The target is a DUF465 domain-containing protein from Rhodobacterales.

Target sequence: METDLRVARMNAPSDMSMKTDEVLRVELEVFRRQHRDLDEAIAALEEKGTADQLTVKRLKKQKLRLKDIIAMLEDRLTPDIIA

Starting nanobody, numbered sequentially along the chain: EVQLQASGGGLVQAGGSLRLSCAASGRTDGILIMAWFRQAPGKEREFVTAIDAIFETISYTDSVKGRFTISRDNAKNTVYLEMNSLKPEDTAVYYCATILLSLTANPRNASSYDYWGQGTQVTVSS

Computed backbone of the complex, before any changes:
């Protein structure tokens, strides 16, 4: 993926993000991986029963925020691409 | 589209303090990082500090550590820069900027930022 072109495309104000769909698909996979890793970390902490509950609550909020961003990216990248 | 409005600059003597604010409006749901950059006359725009909206990670350039503090008010989509112990070399136009929808972008690199405010002048006299 060509990162220098991101700057040029970021000056095109016609969409919510100035990044191309190709760049956004790469980012979507990064967000999905981060969400999955965080989900597994929360589950491990809860299974042990020794985790600070403020820490678990903070991680769950981060997980929810990642899910919202994933949903925005999935909506942007249209079902025609997925089908 | 995100609009950024920076304010709070001014003239202050060395050793003084200023508080800058940057308010984001428009489609702010995708903002992941908010940052401050500065540009002194005849110099390149340089990174000052950034805060991550998801993980709350904060970074500072070395020259401002211990003197500057970034904070964020999620309810207002606003970040603040508390500047203490100001020095003449802090004189610059301060710009706020945002990164949207990216976890791979380098927050210290100005080219990573999607939207920029107009800036606010900070002048520190000796």
């Amino acid at each position: 993926m060509e990162t220098d072109l991101r700057v040029a495309r970021m000056n095109a104000p016609s969409d919510m993000s100035m990044k191309t769909d190709e760049v956004l698909r790469v980012e979507l996979e990064v967000f999905r991986r981060q969400h999955r890793d965080l989900d597994e970390a929360i589950a491990a902490l809860e299974e042990k029963g020794t985790a600070d509950q403020l820490t678990v609550k903070r991680l769950k909020k981060q997980k929810l925020r990642l899910k919202d961003i994933i949903a925005m990216l999935e909506d942007r990248l249209t079902p025609d691409i997925i089908a | 589209e995100v609009q950024l409005q920076a304010s709070g600059g001014g003239l202050v003597q060395a050793g003084g303090s200023l508080r800058l604010s940057c308010a984001a409006s428009g489609r702010t749901d995708g903002i992941l990082i908010m940052a401050w950059f500065r540009q002194a006359p005849g110099k390149e725009r340089e990174f000052v500090t950034a805060i991550d909206a998801i993980f709350e990670t904060i970074s500072y350039t070395d020259s401002v550590k211990g003197r500057f503090t970034i904070s964020r008010d999620n309810a207002k989509n606003t970040v603040y820069l508390e500047m203490n112990s100001l020095k003449p070399e802090d004189t610059a136009v301060y710009y706020c900027a945002t990164i949207l929808l990216s976890l791979t972008a380098n927050p210290r690199n100005a080219s990573s930022y999607d939207y920029w405010g107009q800036g606010t002048q900070v002048t520190v006299s000796s």

All structures here were modeled, so every effect on binding is a prediction rather than a measurement.

## Mutant 1

G30→L + S112→E was made on the starting design, the first reference (the best design so far). G30 in CDR1 grazed target M72; S112 in CDR3 had no stable contact. Computed binding went down, and the swaps were dropped. L30 packed against M72 and E112 found no partner, while binder L103 lost target Q34, which may have offset the added packing.

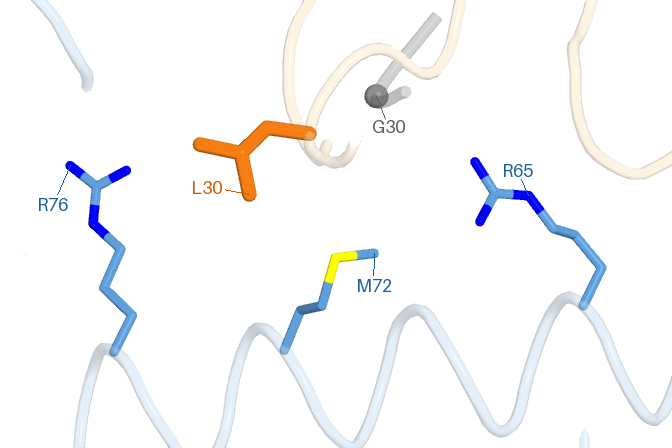
G30→L with target R65, M72 and R76, showing the old side chain in gray, the new in orange and the target in blue. Here and below, any dashes link polar atoms that lie close in one sampled model; the text counts only contacts that most of the models share.

## Mutant 2

I54→Q + T104→A + S111→D touched two loops. I54 in CDR2 lay against target Q62, R65 and L66. In CDR3, T104 hydrogen-bonded to target E27 and packed on V30, while S111 brushed target M10. The mutant badly underperformed in silico. No reliable binding mode emerged, plausibly because a hydrophobic contact and a hydroxyl went together.

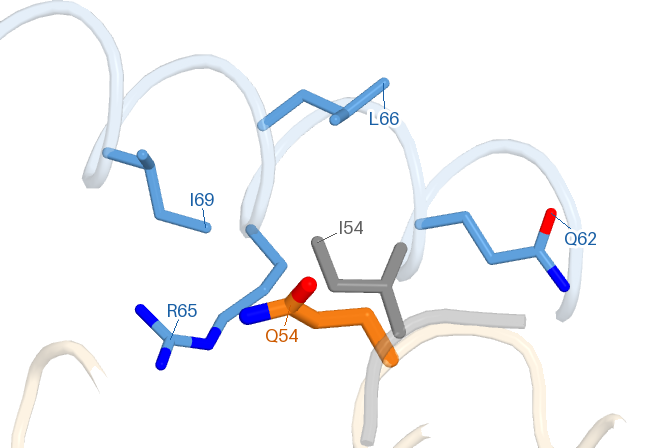
I54→Q overlaid on the reference pose, with target Q62, R65, L66 and I69.

## Mutant 3

I54→V + S111→D + Y115→E shortened the side chain facing target Q62, R65 and L66. S111 had skimmed target M10, and Y115 in CDR3 had no regular partner. The combination was expected to hurt. V54 kept only L66, suggesting that valine reached too little of the helix. D111 made no lasting contact and E115 grazed target S14 and D15. Binder L100 gained target M16, while binder L103 lost Q34.

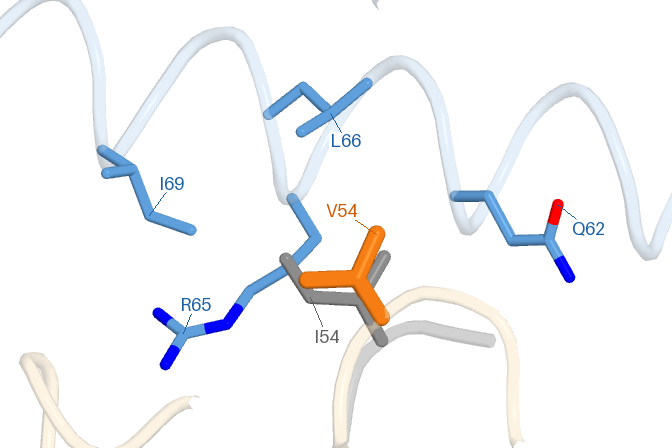
I54→V with target Q62, R65, L66 and I69.

## Mutant 4

L32→D + L103→P replaced two leucines. L32 in CDR1 rested on target F31 and I69; L103 covered target V30, F31 and Q34, its backbone bonded to E27. Computed binding fell steeply, and the complex could not be modeled with confidence. Either swap could have been responsible: burying aspartate is costly, and proline has no backbone NH to donate.

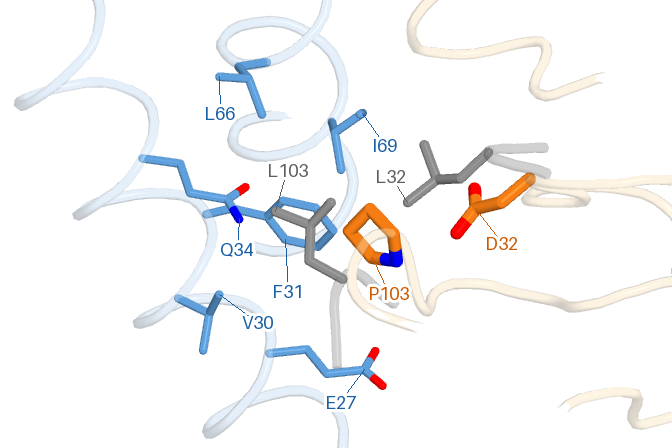
L32→D and L103→P with target E27, V30, F31, Q34, L66 and I69.

## Mutant 5

I54→N + S112→I exchanged the isoleucine on target Q62, R65 and L66, and a serine with no steady partner. This pair was expected to hurt severely. No dependable pose was found. As with glutamine, a polar amide probably suited the greasy surface around L66 poorly.

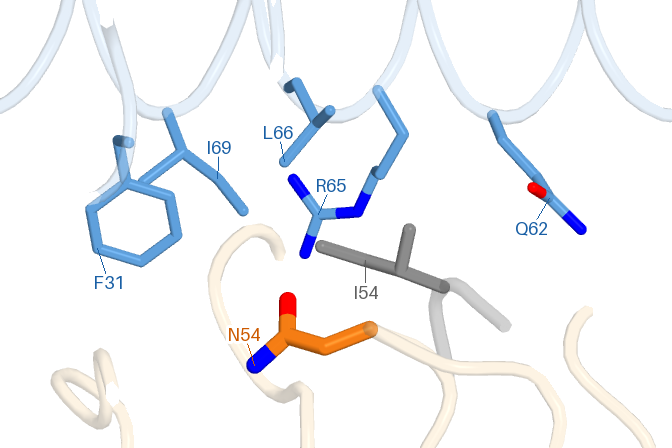
I54→N overlaid on the reference pose, with target F31, Q62, R65, L66 and I69.

## Mutant 6

In R27→A + F55→S, binder R27 in CDR1 had no stable contact, whereas F55 in CDR2 leaned on target Q34, Q62 and L66. The mutant underperformed in silico by a wide margin. Its placement was uncertain, and the likelier cause was loss of the aromatic ring, whose surface serine could not replace.

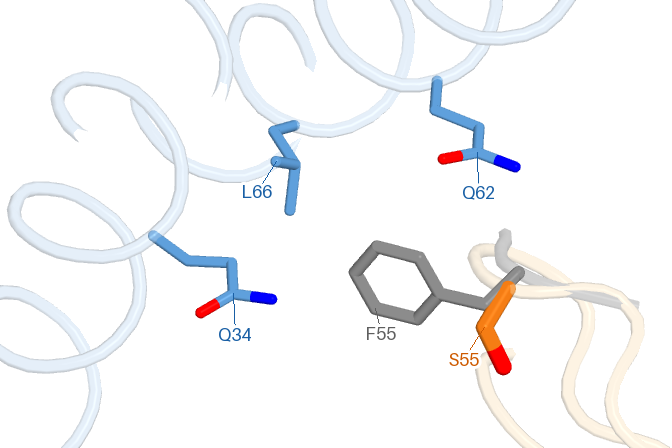
F55→S overlaid on the reference pose, with target Q34, Q62 and L66.

## Mutant 7

G30→I + I58→T + L100→V spanned all three loops. G30 lightly touched target M72, I58 had no steady contact, and L100 just reached target K19. Computed binding went up, and this became the reference. The pose shifted, with I30 packing on M72, the V100 backbone hydrogen-bonding to K19, and T58 making no stable contact. Leucine had also reached M72 in mutant 1, so that contact alone seemed insufficient to explain the gain.

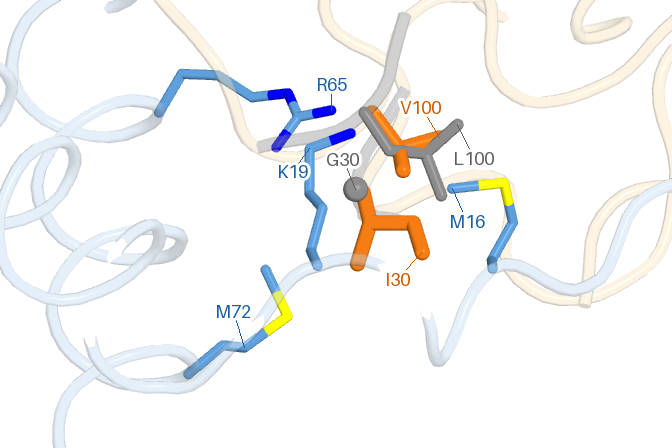
G30→I and L100→V with target M16, K19, R65 and M72.

## Mutant 8

S102→K + D114→W replaced two polar CDR3 residues. S102 hydrogen-bonded to target E27, and D114 formed a salt bridge with target K19. Computed binding dropped sharply, with no trustworthy pose. Lysine could in principle pair with E27, but may have been too long here, and tryptophan could not sustain the salt bridge.

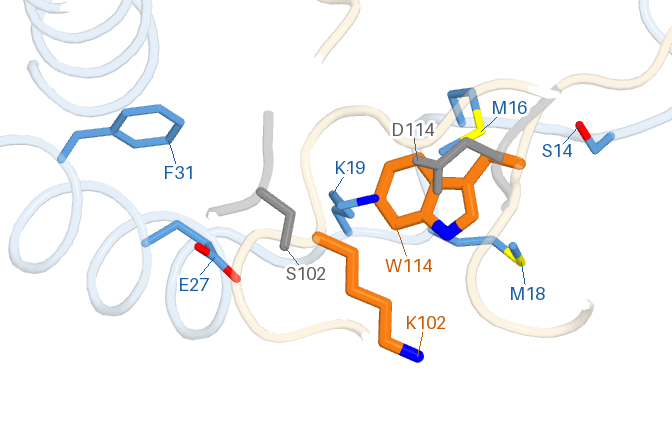
S102→K and D114→W overlaid on the reference pose, with target S14, M16, M18, K19, E27 and F31.

## Mutant 9

I30→P + T57→R altered the new contact with target M72 and a CDR2 residue without a steady partner. The mutant underperformed in silico. P30 packed on target I69 and M72, R57 stayed unengaged, and the pose moved. Binder D29 traded its bond to target R65 for a salt bridge with R76. Despite other new contacts, binder I54 lost target Q62 and F55 lost L66, so the shift perhaps cost too much CDR2 packing.

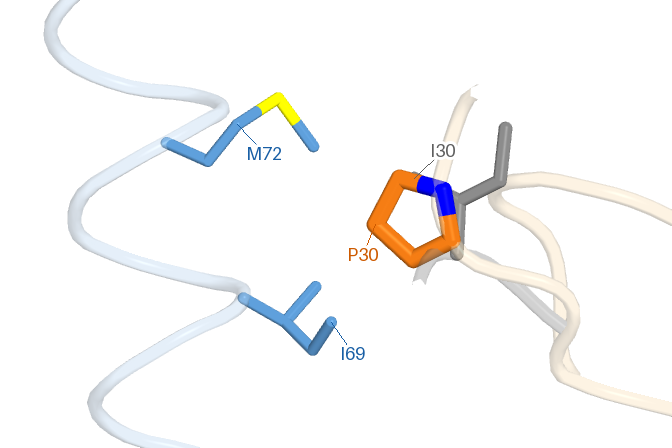
I30→P with target I69 and M72.

## Mutant 10

L32→I + D52→N made two conservative swaps. L32 sat on target F31 and I69, while D52 in CDR2 had no stable contact. This mutant outperformed the reference in silico and replaced it. I32 kept both partners, N52 gained none, and binder F55 lost target Q62. The contacts did not explain the gain; a better fit at 32 or removal of the charge at 52 were both possible.

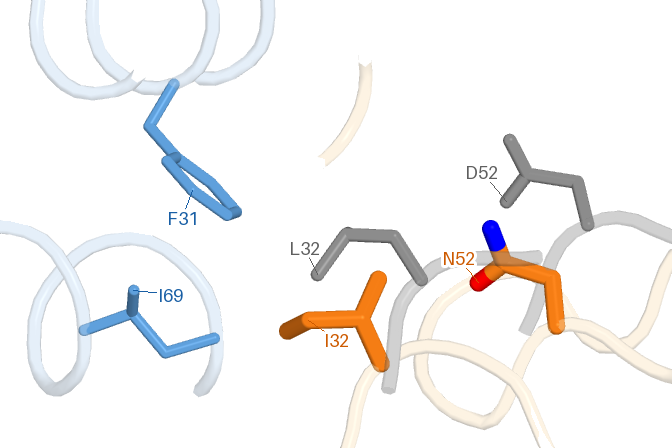
L32→I and D52→N with target F31 and I69.

## Mutant 11

D29→E + L103→Y enlarged two residues. The D29 backbone, in CDR1, bonded to target R65; L103 bonded to target E27 and covered V30, F31 and Q34. Computed binding went down. Yet those contacts survived, E29 added target M72, Y103 hydrogen-bonded to Q34, and binder F55 regained target Q62. The extra contacts left the decline unexplained.

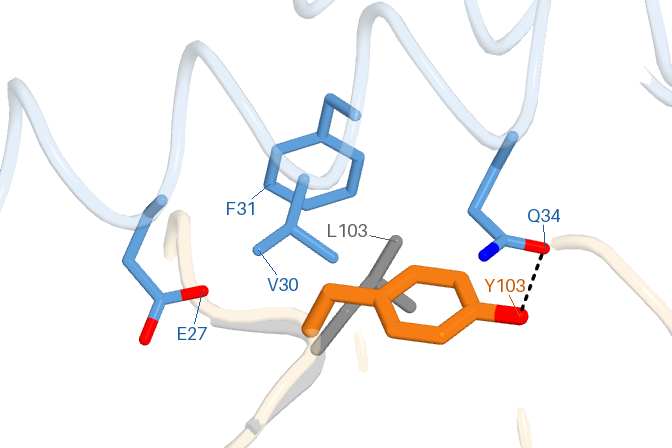
L103→Y with target E27, V30, F31 and Q34.

## Mutant 12

In R27→L + F55→S + L103→M, binder R27 had grazed target M72, F55 had rested on target L66, and L103 had contacted target E27, V30, F31 and Q34. The swaps were expected to hurt greatly. M103 preserved leucine's contacts, and binder L27 and L101 reached target D15 and L24, respectively. However, S55 only brushed target Q62, and binder T104 lost its backbone bond to E27. As in mutant 6, suspicion fell on the missing ring.

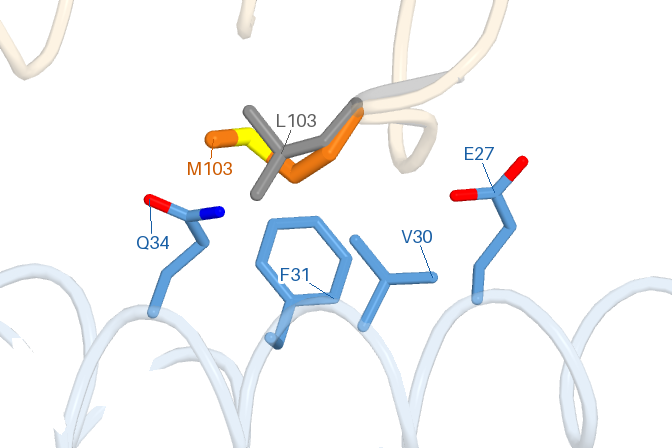
L103→M with target E27, V30, F31 and Q34, the old binder overlaid on the new pose.

## Mutant 13

I54→P + L103→F + T104→M changed three well-connected residues. I54 now touched target Q62, R65, L66 and I69; L103 covered target V30, F31 and Q34; both L103 and T104 bonded to target E27. Computed binding plunged, and no convincing complex formed. Proline may have distorted CDR2, or the bulkier pair may have crowded the target helix.

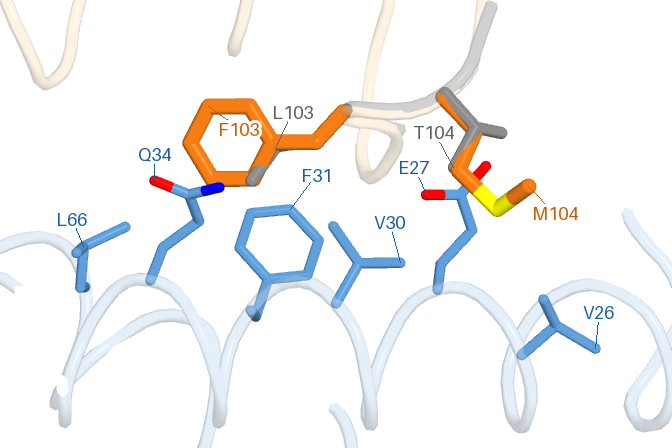
L103→F and T104→M with target V26, E27, V30, F31, Q34 and L66.

## Mutant 14

S102→E + T104→V removed both hydroxyls that bonded to target E27. The mutant heavily underperformed in silico. E102 formed a salt bridge with target K19 but placed its negative charge beside E27. V104 kept the backbone bond and the packing on target V30, without the side-chain bond. Repulsion and lost hydrogen bonds probably outweighed the new bridge.

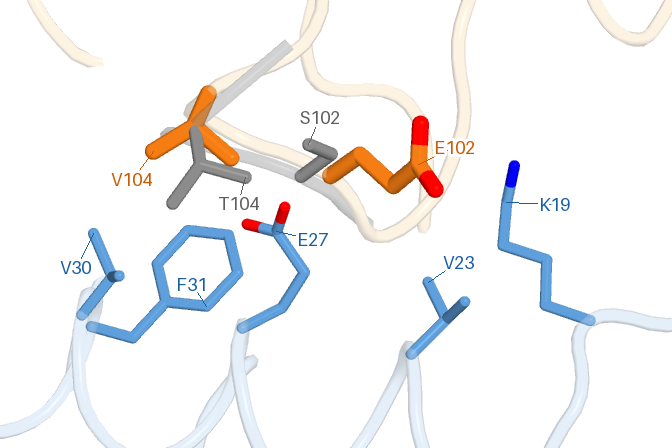
S102→E and T104→V with target K19, V23, E27, V30 and F31.

## Mutant 15

D29→Y + L101→Y introduced two aromatics. D29 had bonded through its backbone to target R65, and L101 in CDR3 had packed on target L73. Computed binding went far down. With no credible pose to inspect, crowding by either ring remained only a guess.

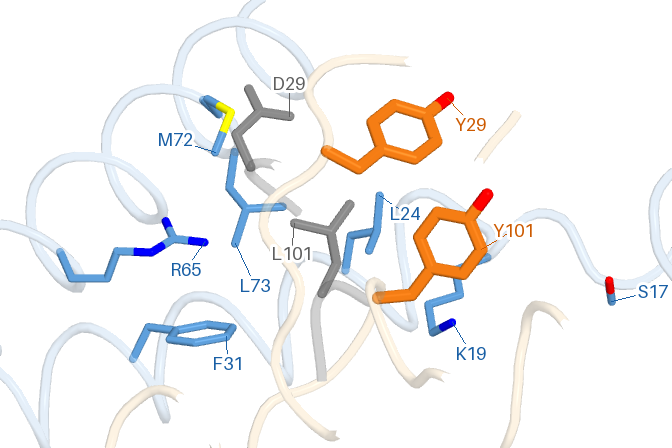
D29→Y and L101→Y overlaid on the reference pose, with target S17, K19, L24, F31, R65, M72 and L73.

## Mutant 16

L101→F + D114→V replaced the leucine on target L73 and the aspartate paired with target K19. The pair was expected to hurt substantially. F101 reached both L73 and M72, and the binder I31 backbone bonded to target R65. But V114 had no partner, binder V100 lost K19, and binder L103 lost target Q34. Losing both links to K19 was a likely cause, though the ring could have contributed.

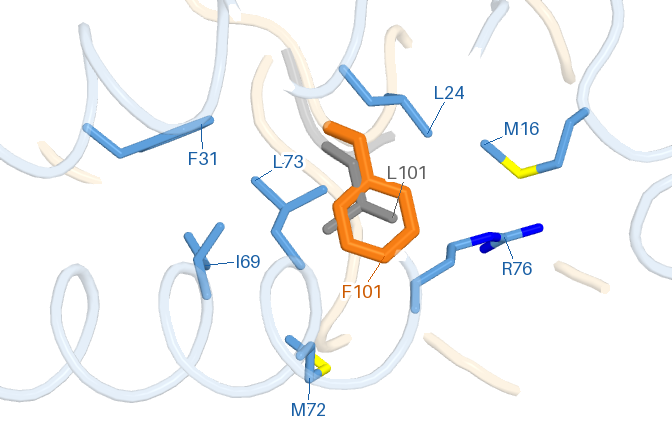
L101→F with target M16, L24, F31, I69, M72, L73 and R76.

## Mutant 17

T58→P + N109→V changed one residue each in CDR2 and CDR3, neither in steady contact with the target. Computed binding was essentially unchanged, and the reference stayed. The new residues were equally unengaged, which probably explained the tolerance.

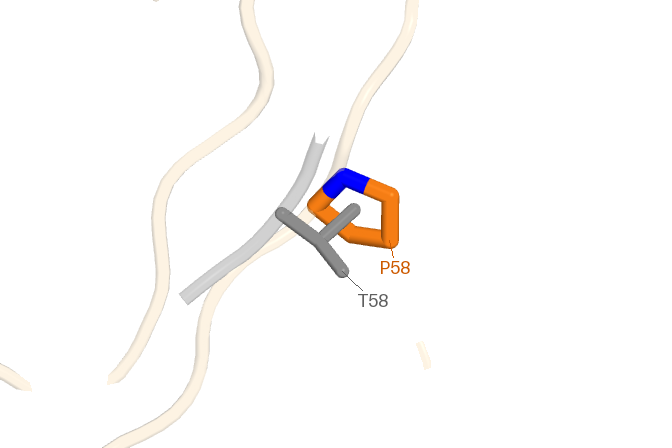
T58→P, with no target residue near enough to be drawn.

## What the predictions favored

The best design was mutant 10, carrying G30→I + L32→I + D52→N + I58→T + L100→V. It far outperformed the starting design in silico, with a confidently modeled interface.

Final sequence: EVQLQASGGGLVQAGGSLRLSCAASGRTDIIIIMAWFRQAPGKEREFVTAINAIFETTSYTDSVKGRFTISRDNAKNTVYLEMNSLKPEDTAVYYCATIVLSLTANPRNASSYDYWGQGTQVTVSS

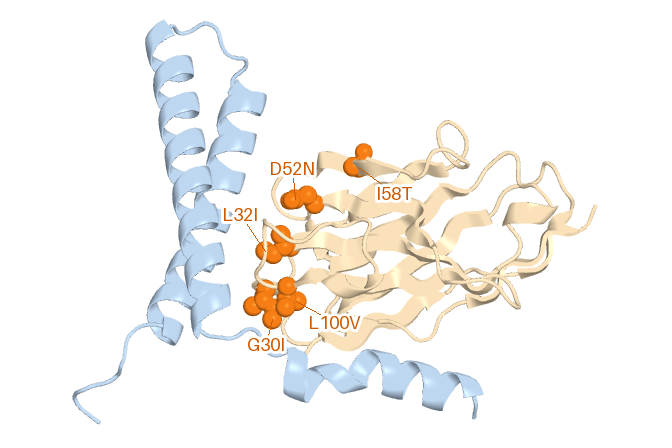
The final complex, with the target pale blue, the binder pale orange and side chains differing from the start as orange spheres.

Since swaps always came in groups, individual preferences remained inferences. The predictions favored hydrophobic side chains against the target helices: binder I30 on M72, I32 on F31 and I69, I54 on Q62, R65, L66 and I69, F55 on L66, L101 on L73, and L103 on V30, F31 and Q34.

They also favored keeping the polar anchors. Target E27 took hydrogen bonds from the small hydroxyl residues S102 and T104 and the backbone at 103 and 104. Target K19 paired with the acidic D114 and the V100 backbone, and target R65 with the D29 backbone.

The swaps to avoid, judging by these predictions, were polar or smaller residues at binder 54 and 55, charges at 32 or 102, aromatics at 101 or 103, proline at contact positions, and loss of the hydroxyl at 104 or the acid at 114.